Mutating a minibinder against cyanobacterial CheW

The starting design is a 68-residue minibinder that rests three helices against the chemotaxis protein CheW from Cyanobacteriota. All structures and outcomes here are computed predictions, and none has been tested experimentally.

Starting design: SERLYEMLKRNPGFLAEVVDPYAEQRVEEGGDGYVTDEVLFDFFVEEFDFTEEQARELIEIYREYRNQ

Target sequence: MSENLSIPDAQVSSTPPQDSALVPLSERSEQFLRLSLANMEVLLPVRQLTEVLNIPLGQIVPIPHMPAWVMGVYNWRGEILWMVDLGHLCGLTPWYQQSTYGSAHSSAVLQVRQPEVRSSPSKSKIVGLVVRHIGEIENCNPNKIQALPPGSTPPELAPLLRGYWWQPEGDMLAVLDGEALIRAMPS

Here is the predicted structure of the unmutated complex.
């Protein structure tokens, strides 16, 4: 019960033997996928991503009267998957202004489910995010993700952010909020 | 265009997702609470470059879906 709390014997480096069973570092970290956009890199939680795709050029079908960052739709496993230019949504150079000589679009499929909400089962809470490159998985303690003052974040990016993570090597990576991304989608 | 027509024809729910935002805007602009088949026809022909036959078929599918 009390042995260790308020007394300087905390000291007592006599930590309980369960220190080794306390909480492995892997349980305190969350996995994020690093995604390269036009001129910045971002993180998305792996738990909100279901798949990585390489979609052949021309397989995304444009839909008129959509925001410019909506690239169109793709037939994914017999279902309609909306495809979004993530960099453009974040306020960066649109995909159609980028030189690419690859054979396909690198994409990550975002899926966000809320157990209490079933108001739109026919509306997919799934979206394909087209990016320049799919990078490595990063392990990050979510408590180290820091909010920045509102004025320091570009206006298009701000509503999509969970925060920023400052890596030990000095890189600062924007961490996106998958739920905010879904809320930003049309209709 | 032919590929998009087939996707819309086969997926009435997707067709509604495409049409509803436009129809809702046109209802508000018209002020009568109803989008006409003429407005939808022009939408499909002018914005999607569908044939007149394709446009009429999609309007029928859309109306059937919305009547459920």
């Amino acid at each position: 019960m009390s042995e260790n709390l308020s007394i300087p014997d905390a000291q007592v480096s006599s930590t309980p033997p369960q220190d080794s069973a306390l909480v492995p570092l892997s349980e305190r970290s969350e996995q994020f996928l690093r995604l390269s956009l036009a001129n910045m890199e971002v993180l998305l939680p792996v738990r909100q991503l279901t798949e990585v795709l390489n979609i052949p050029l021309g397989q995304i079908v444009p839909i008129p009267h959509m925001p410019a960052w909506v690239m169109g739709v793709y037939n994914w496993r017999g279902e309609i998957l909306w495809m979004v230019d993530l960099g453009h949504l974040c306020g960066l150079t649109p995909w159609y202004q980028q030189s690419t000589y690859g054979s396909a679009h690198s994409s990550a499929v975002l899926q966000v489910r809320q157990p209490e909400v079933r108001s739109s089962p026919s509306k997919s809470k799934i979206v394909g995010l087209v990016v320049r490159h799919i990078g490595e998985i990063e392990n990050c303690n979510p408590n180290k993700i820091q909010a920045l003052p509102p004025g320091s974040t570009p206006p298009e990016l701000a509503p999509l952010l969970r925060g920023y993570w400052w890596q030990p090597e000095g890189d600062m990576l924007a961490v996106l909020d998958g739920e905010a991304l879904i809320r930003a989608m049309p209709s | 265009s032919e590929r998009l027509y087939e996707m819309l024809k086969r997926n009435p729910g997707f067709l509604a997702e495409v049409v509803d935002p436009y129809a809702e805007q046109r209802v508000e602009e018209g002020g009568d609470g109803y989008v006409t088949d003429e407005v939808l026809f022009d939408f499909f022909v002018e914005e999607f470059d569908f044939t007149e036959e394709q446009a009429r078929e999609l309007i029928e599918i859309y109306r059937e879906y919305r009547n459920q």

On binder helix 1, R3, L4 and M7 surround target V61, and R3 also hydrogen-bonds to the backbone of target G58. On helix 2, F14 and V18 cover a hydrophobic target patch made of I63, V73, I80 and W82, while E17 hydrogen-bonds to W82. Helix 3 meets a target loop, with binder F43 and E47 against H65 and binder F48 against P64. Each round mutates the parent sequence, meaning the best design so far, and is compared with it.

1. So here's the deal with M to K at position 7: it is predicted to bind the target far worse. The helix 1 methionine lies against target V61 and V73, whereas the lysine variant cannot be placed reliably. Burying a charge between valines is probably too costly, and M7 stays.

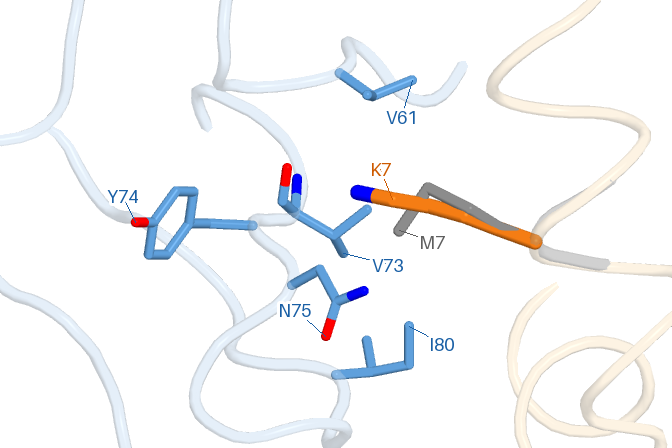
M to K at position 7, overlaid on the parent's pose, with the old side chain gray, the new one orange and target V61, V73 and I80 among the blue residues. In every panel, a dashed line is a polar contact in that particular model; the text goes by what most predictions agree on, which may be fewer bonds.

2. With F to L at position 43, the modelled interaction is weakened. F43 on helix 3 leans on target H65, and with leucine the binding arrangement becomes uncertain. A flat aromatic ring may suit the histidine better than a smaller, branched side chain. F43 stays.

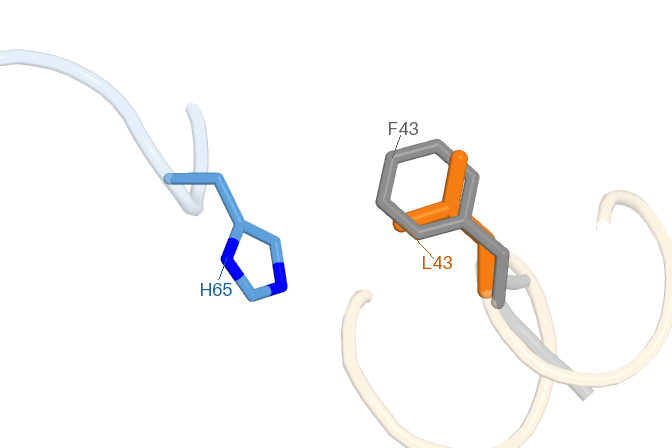
F to L at position 43, beside target H65.

3. For L to Y at position 4, the predicted effect on binding is strongly unfavorable. L4 on helix 1 fits against target V61 and I63. The variant has no dependable pose, but a bulky ring with a polar tip plausibly crowds this aliphatic spot. The mutation is dropped.

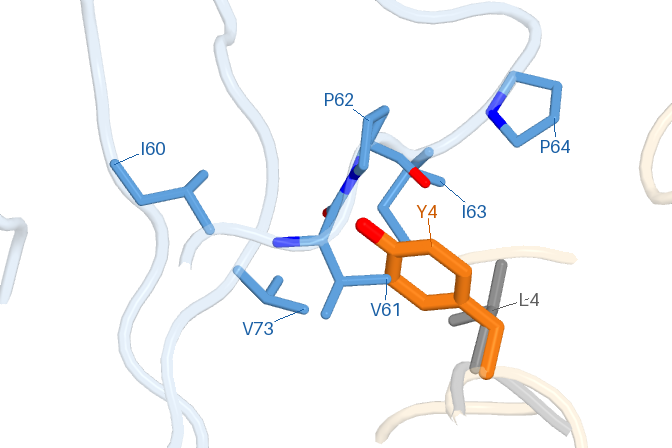
L to Y at position 4, overlaid on the parent's pose near target V61, P62 and I63.

4. The computed binding call for E to R at position 17 is a loss. This helix 2 glutamate can accept a hydrogen bond from the ring NH of target W82, a role that arginine's side chain cannot fill. That may be the cause, though the variant's placement is too uncertain to tell. E17 stays.

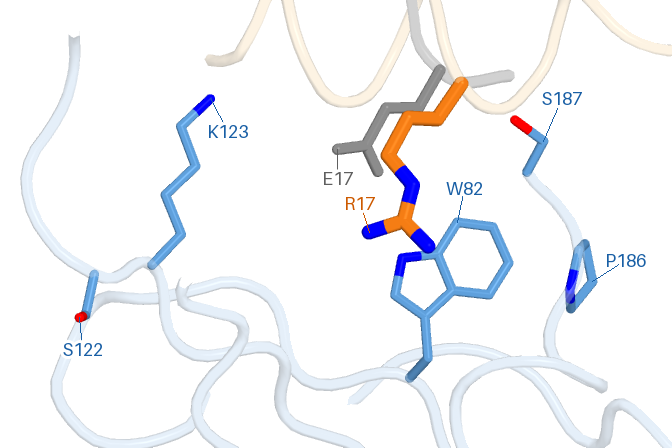
E to R at position 17, with target W82, S122 and K123.

5. Once E to I at position 17 is made, the predicted interaction is severely undermined. Again no clear pose emerges. Isoleucine also lacks an acceptor for target W82, which suggests that hydrophobic bulk cannot replace the glutamate's hydrogen bond. The parent sequence is unchanged.

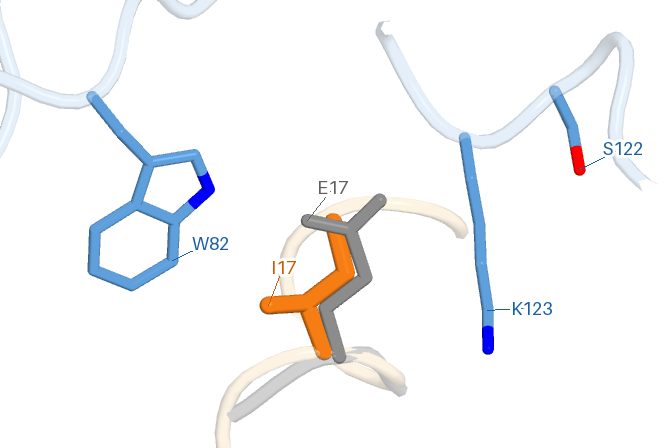
E to I at position 17, overlaid on the parent's pose near target W82, S122 and K123.

6. Here's the deal with R to L at position 3: it is expected to bind about the same. Leucine gives up the hydrogen bond to the target G58 backbone and only grazes V61. Meanwhile binder M7 and the loop residue N11 pick up contact with target I80, which may offset the loss. R3 is retained.

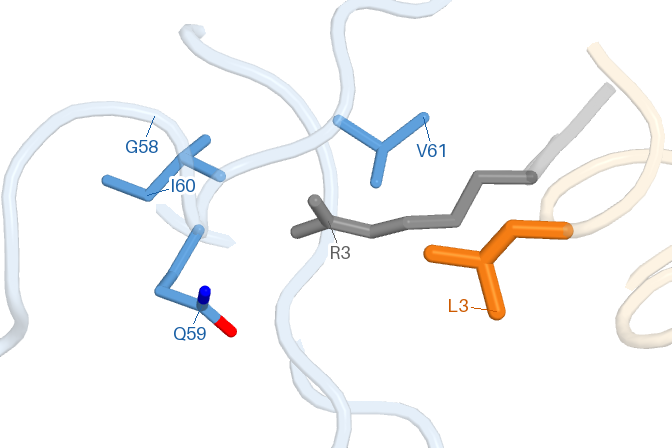
R to L at position 3, with target G58, Q59, I60 and V61.

7. With P to I at position 21, the modelled interaction is greatly strengthened. The helix 2 proline has no lasting contact with the target, while isoleucine reaches target M66, W82, P186 and S187. Binder Q25 also gains a hydrogen bond to target H65, and binder F48 now meets target I63. Isoleucine probably extends the hydrophobic interface, and restoring the backbone NH that proline lacks may steady the helix. This variant becomes the parent sequence.

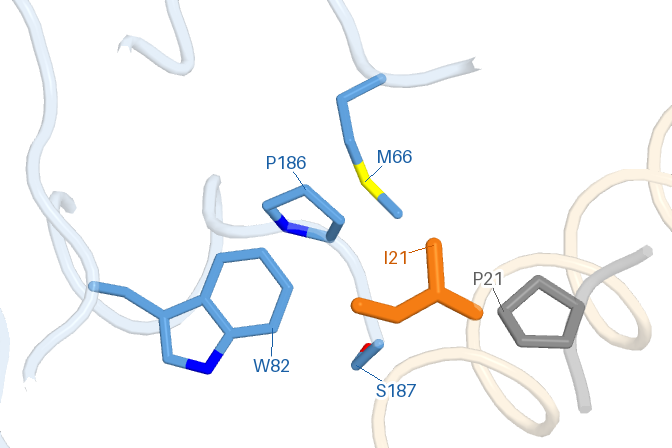
P to I at position 21, with target M66, W82, P186 and S187.

8. For F to R at position 48, the predicted effect on binding is strongly unfavorable. F48 on helix 3 covers target I63 and P64. Arginine holds no consistent contact, and the binder sits differently on the target. This nonpolar stretch of loop likely offers nothing to compensate a charge. F48 stays.

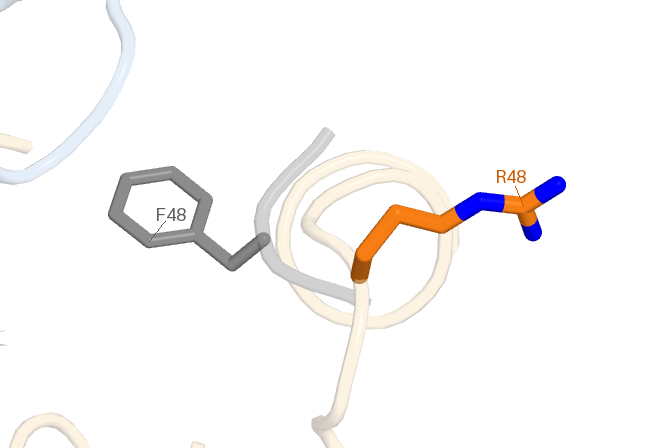
F to R at position 48, with the parent binder overlaid on the variant's pose and no target residue near enough to draw.

9. The computed binding call for Y to H at position 22 is essentially no change. In the current parent sequence, Y22 on helix 2 rests against target H65, which the smaller histidine only brushes. Binder Q25 loses its hydrogen bond to H65, while binder R3 regains the bond to the target G58 backbone seen in the starting design. These shifts may cancel out, and the mutation is not kept.

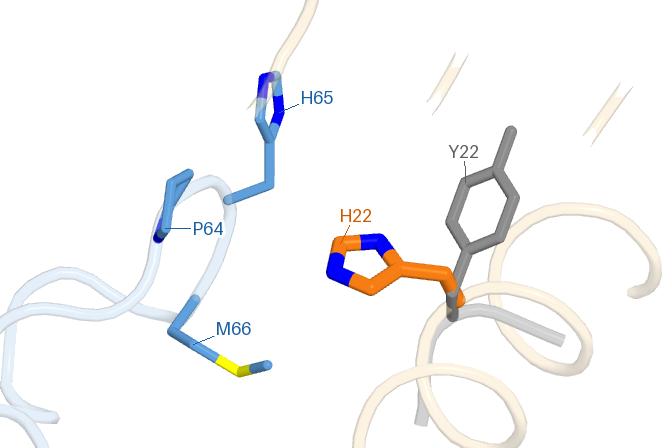
Y to H at position 22, with target P64, H65 and M66.

10. Once Y to L at position 22 is made, the predicted interaction is strengthened. Leucine also only skims target H65, with the same hydrogen bond lost at binder Q25 and gained at binder R3. The contacts therefore do not explain its advantage over histidine, although leucine's greater preference for helices could contribute. L22 joins I21 in the parent sequence.

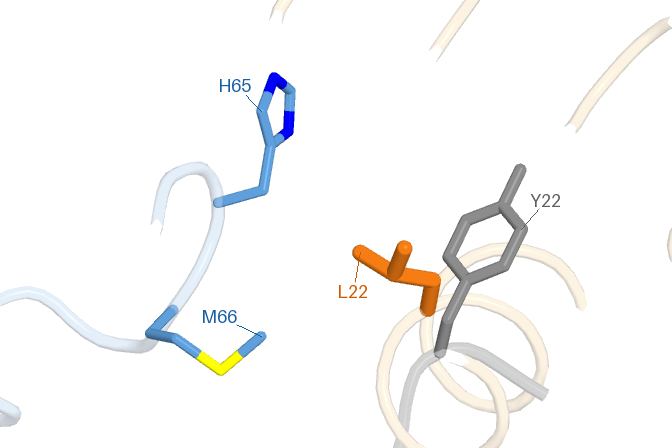
Y to L at position 22, with target H65 and M66.

11. So here's the deal with F to W at position 48: predicted binding is far worse. Tryptophan lies against target I63 and P64 just as phenylalanine does, and binder E17 even adds packing against target W82. The contacts leave the drop unexplained, though the larger ring may fit only under strain. F48 stays.

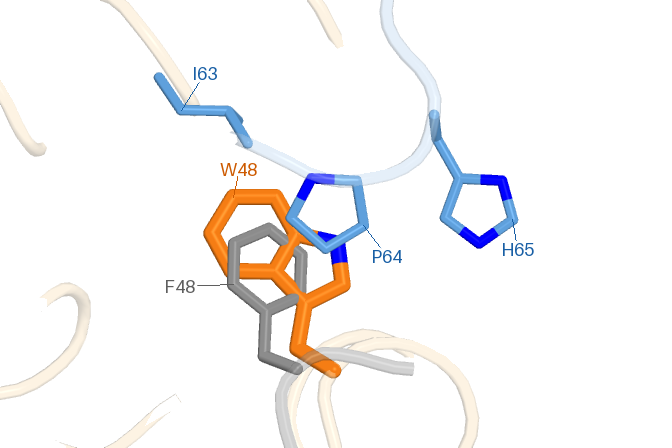
F to W at position 48, with target I63, P64 and H65.

12. With E to R at position 17, now alongside I21 and L22, the modelled interaction is greatly weakened. Arginine lies against target W82 without the glutamate's hydrogen bond, and binder R3 loses a bond that the parent makes to the target Q59 backbone. Together with rounds 4 and 5, this points to a need for an acceptor beside W82. E17 stays.

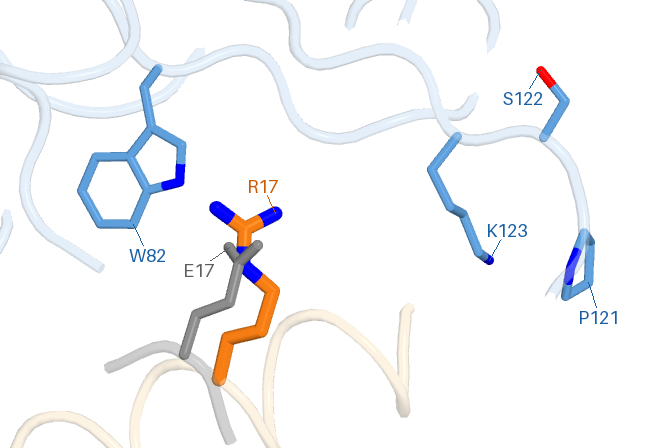
E to R at position 17, with target W82, P121, S122 and K123.

13. For E to Q at position 47, the predicted effect on binding is unfavorable. In the parent sequence, E47 on helix 3 both presses against target H65 and hydrogen-bonds to it. Glutamine makes only glancing contact with target P64 and H65. Since the side chains are similar in size, the missing negative charge is a likely cause. The mutation is dropped.

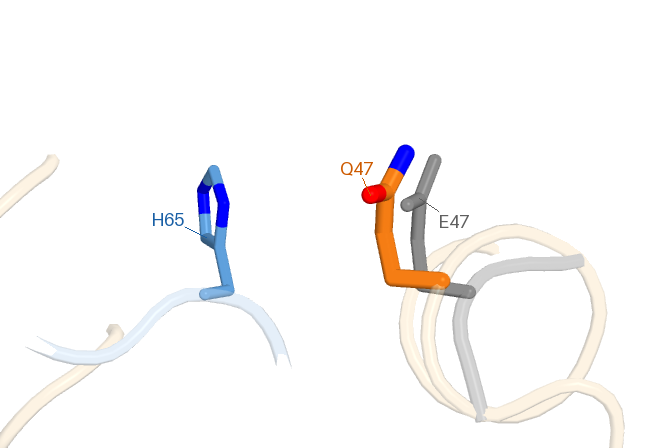
E to Q at position 47, beside target H65.

14. The computed binding call for F to I at position 48 is a large loss. Without the ring over target I63 and P64, the binder finds no convincing placement. Arginine, tryptophan and isoleucine all fare badly here, so the site seems to depend on phenylalanine's size and shape as well as its hydrophobicity. F48 stays.

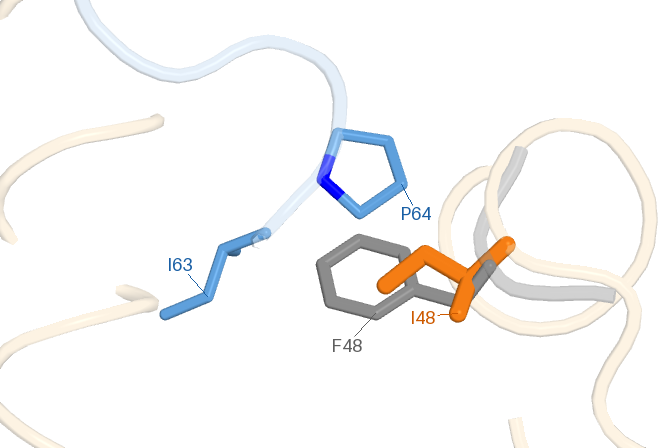
F to I at position 48, with target I63 and P64.

15. Once E to N at position 47 is made, the predicted interaction is undermined. Asparagine keeps both the packing and the hydrogen bond with target H65. However, binder F43 loses touch with H65, and binder R3 loses its bond to the target Q59 backbone. As in round 13, a neutral amide appears to be a poor substitute for the carboxylate. E47 stays.

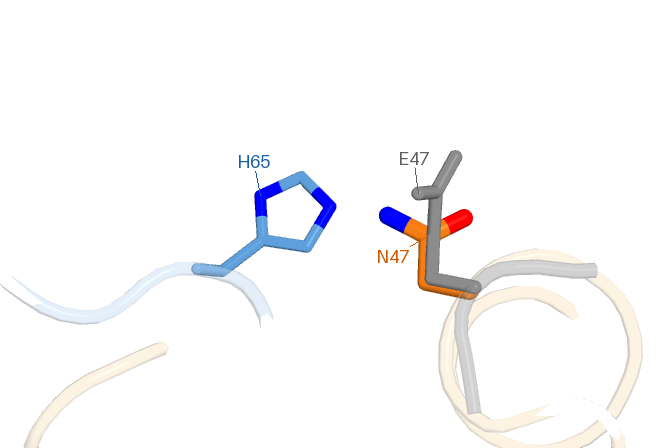
E to N at position 47, beside target H65.

16. Here's the deal with R to Q at position 3: it is expected to bind far worse. Arginine hydrogen-bonds to the backbone of target G58 and Q59 and lies along V61, while glutamine keeps no stable hold on the target. Leucine's neutral result in round 6 may reflect its compensating contacts elsewhere or its different parent sequence. R3 stays.

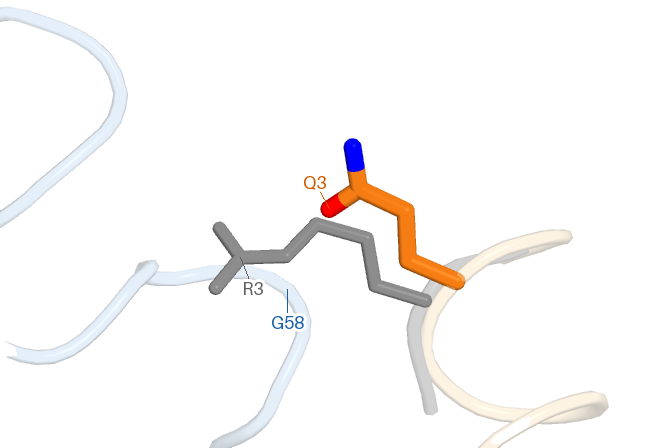
R to Q at position 3, with the parent binder overlaid on the variant's pose near target G58.

The best design is the round 10 variant, carrying P to I at position 21 and Y to L at position 22. It is predicted to bind far better than the starting design. Its interface is modelled with confidence and includes a hydrogen bond from binder Q25 to the backbone of target H65.

Final design: SERLYEMLKRNPGFLAEVVDILAEQRVEEGGDGYVTDEVLFDFFVEEFDFTEEQARELIEIYREYRNQ

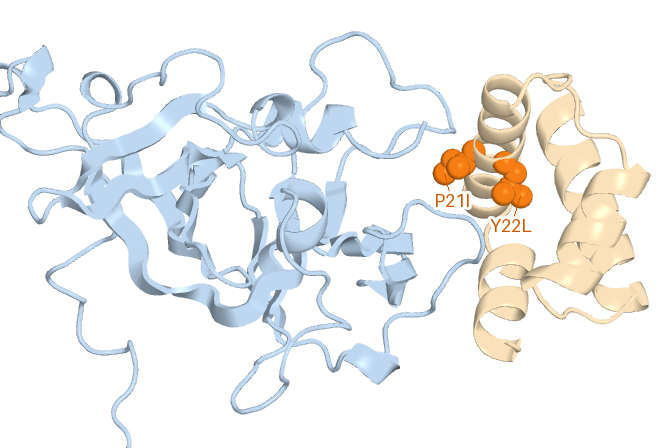
The whole final complex, with the target pale blue, the binder pale orange and the mutated side chains I21 and L22 as orange spheres.

The predictions favor a binder with closely fitted nonpolar side chains over target V61, I63, V73, I80 and W82, supplied here by L4, M7, F14 and V18. The largest gain comes from isoleucine at binder position 21, which extends that cover toward target M66 and P186. Leucine at position 22 helps despite little direct contact. Along the target loop from I63 to H65, phenylalanine is preferred at binder positions 43 and 48.

Around this core, the predictions favor glutamate at binder positions 17 and 47, hydrogen-bonding to target W82 and H65 respectively. Arginine at position 3 suits the target backbone at G58 and Q59, although leucine is tolerated in the starting design. They disfavor positive charge at binder positions 7, 17 and 48, bulkier rings at 4 and 48, aliphatic replacements at 17, 43 and 48, and neutral amides at 3 and 47.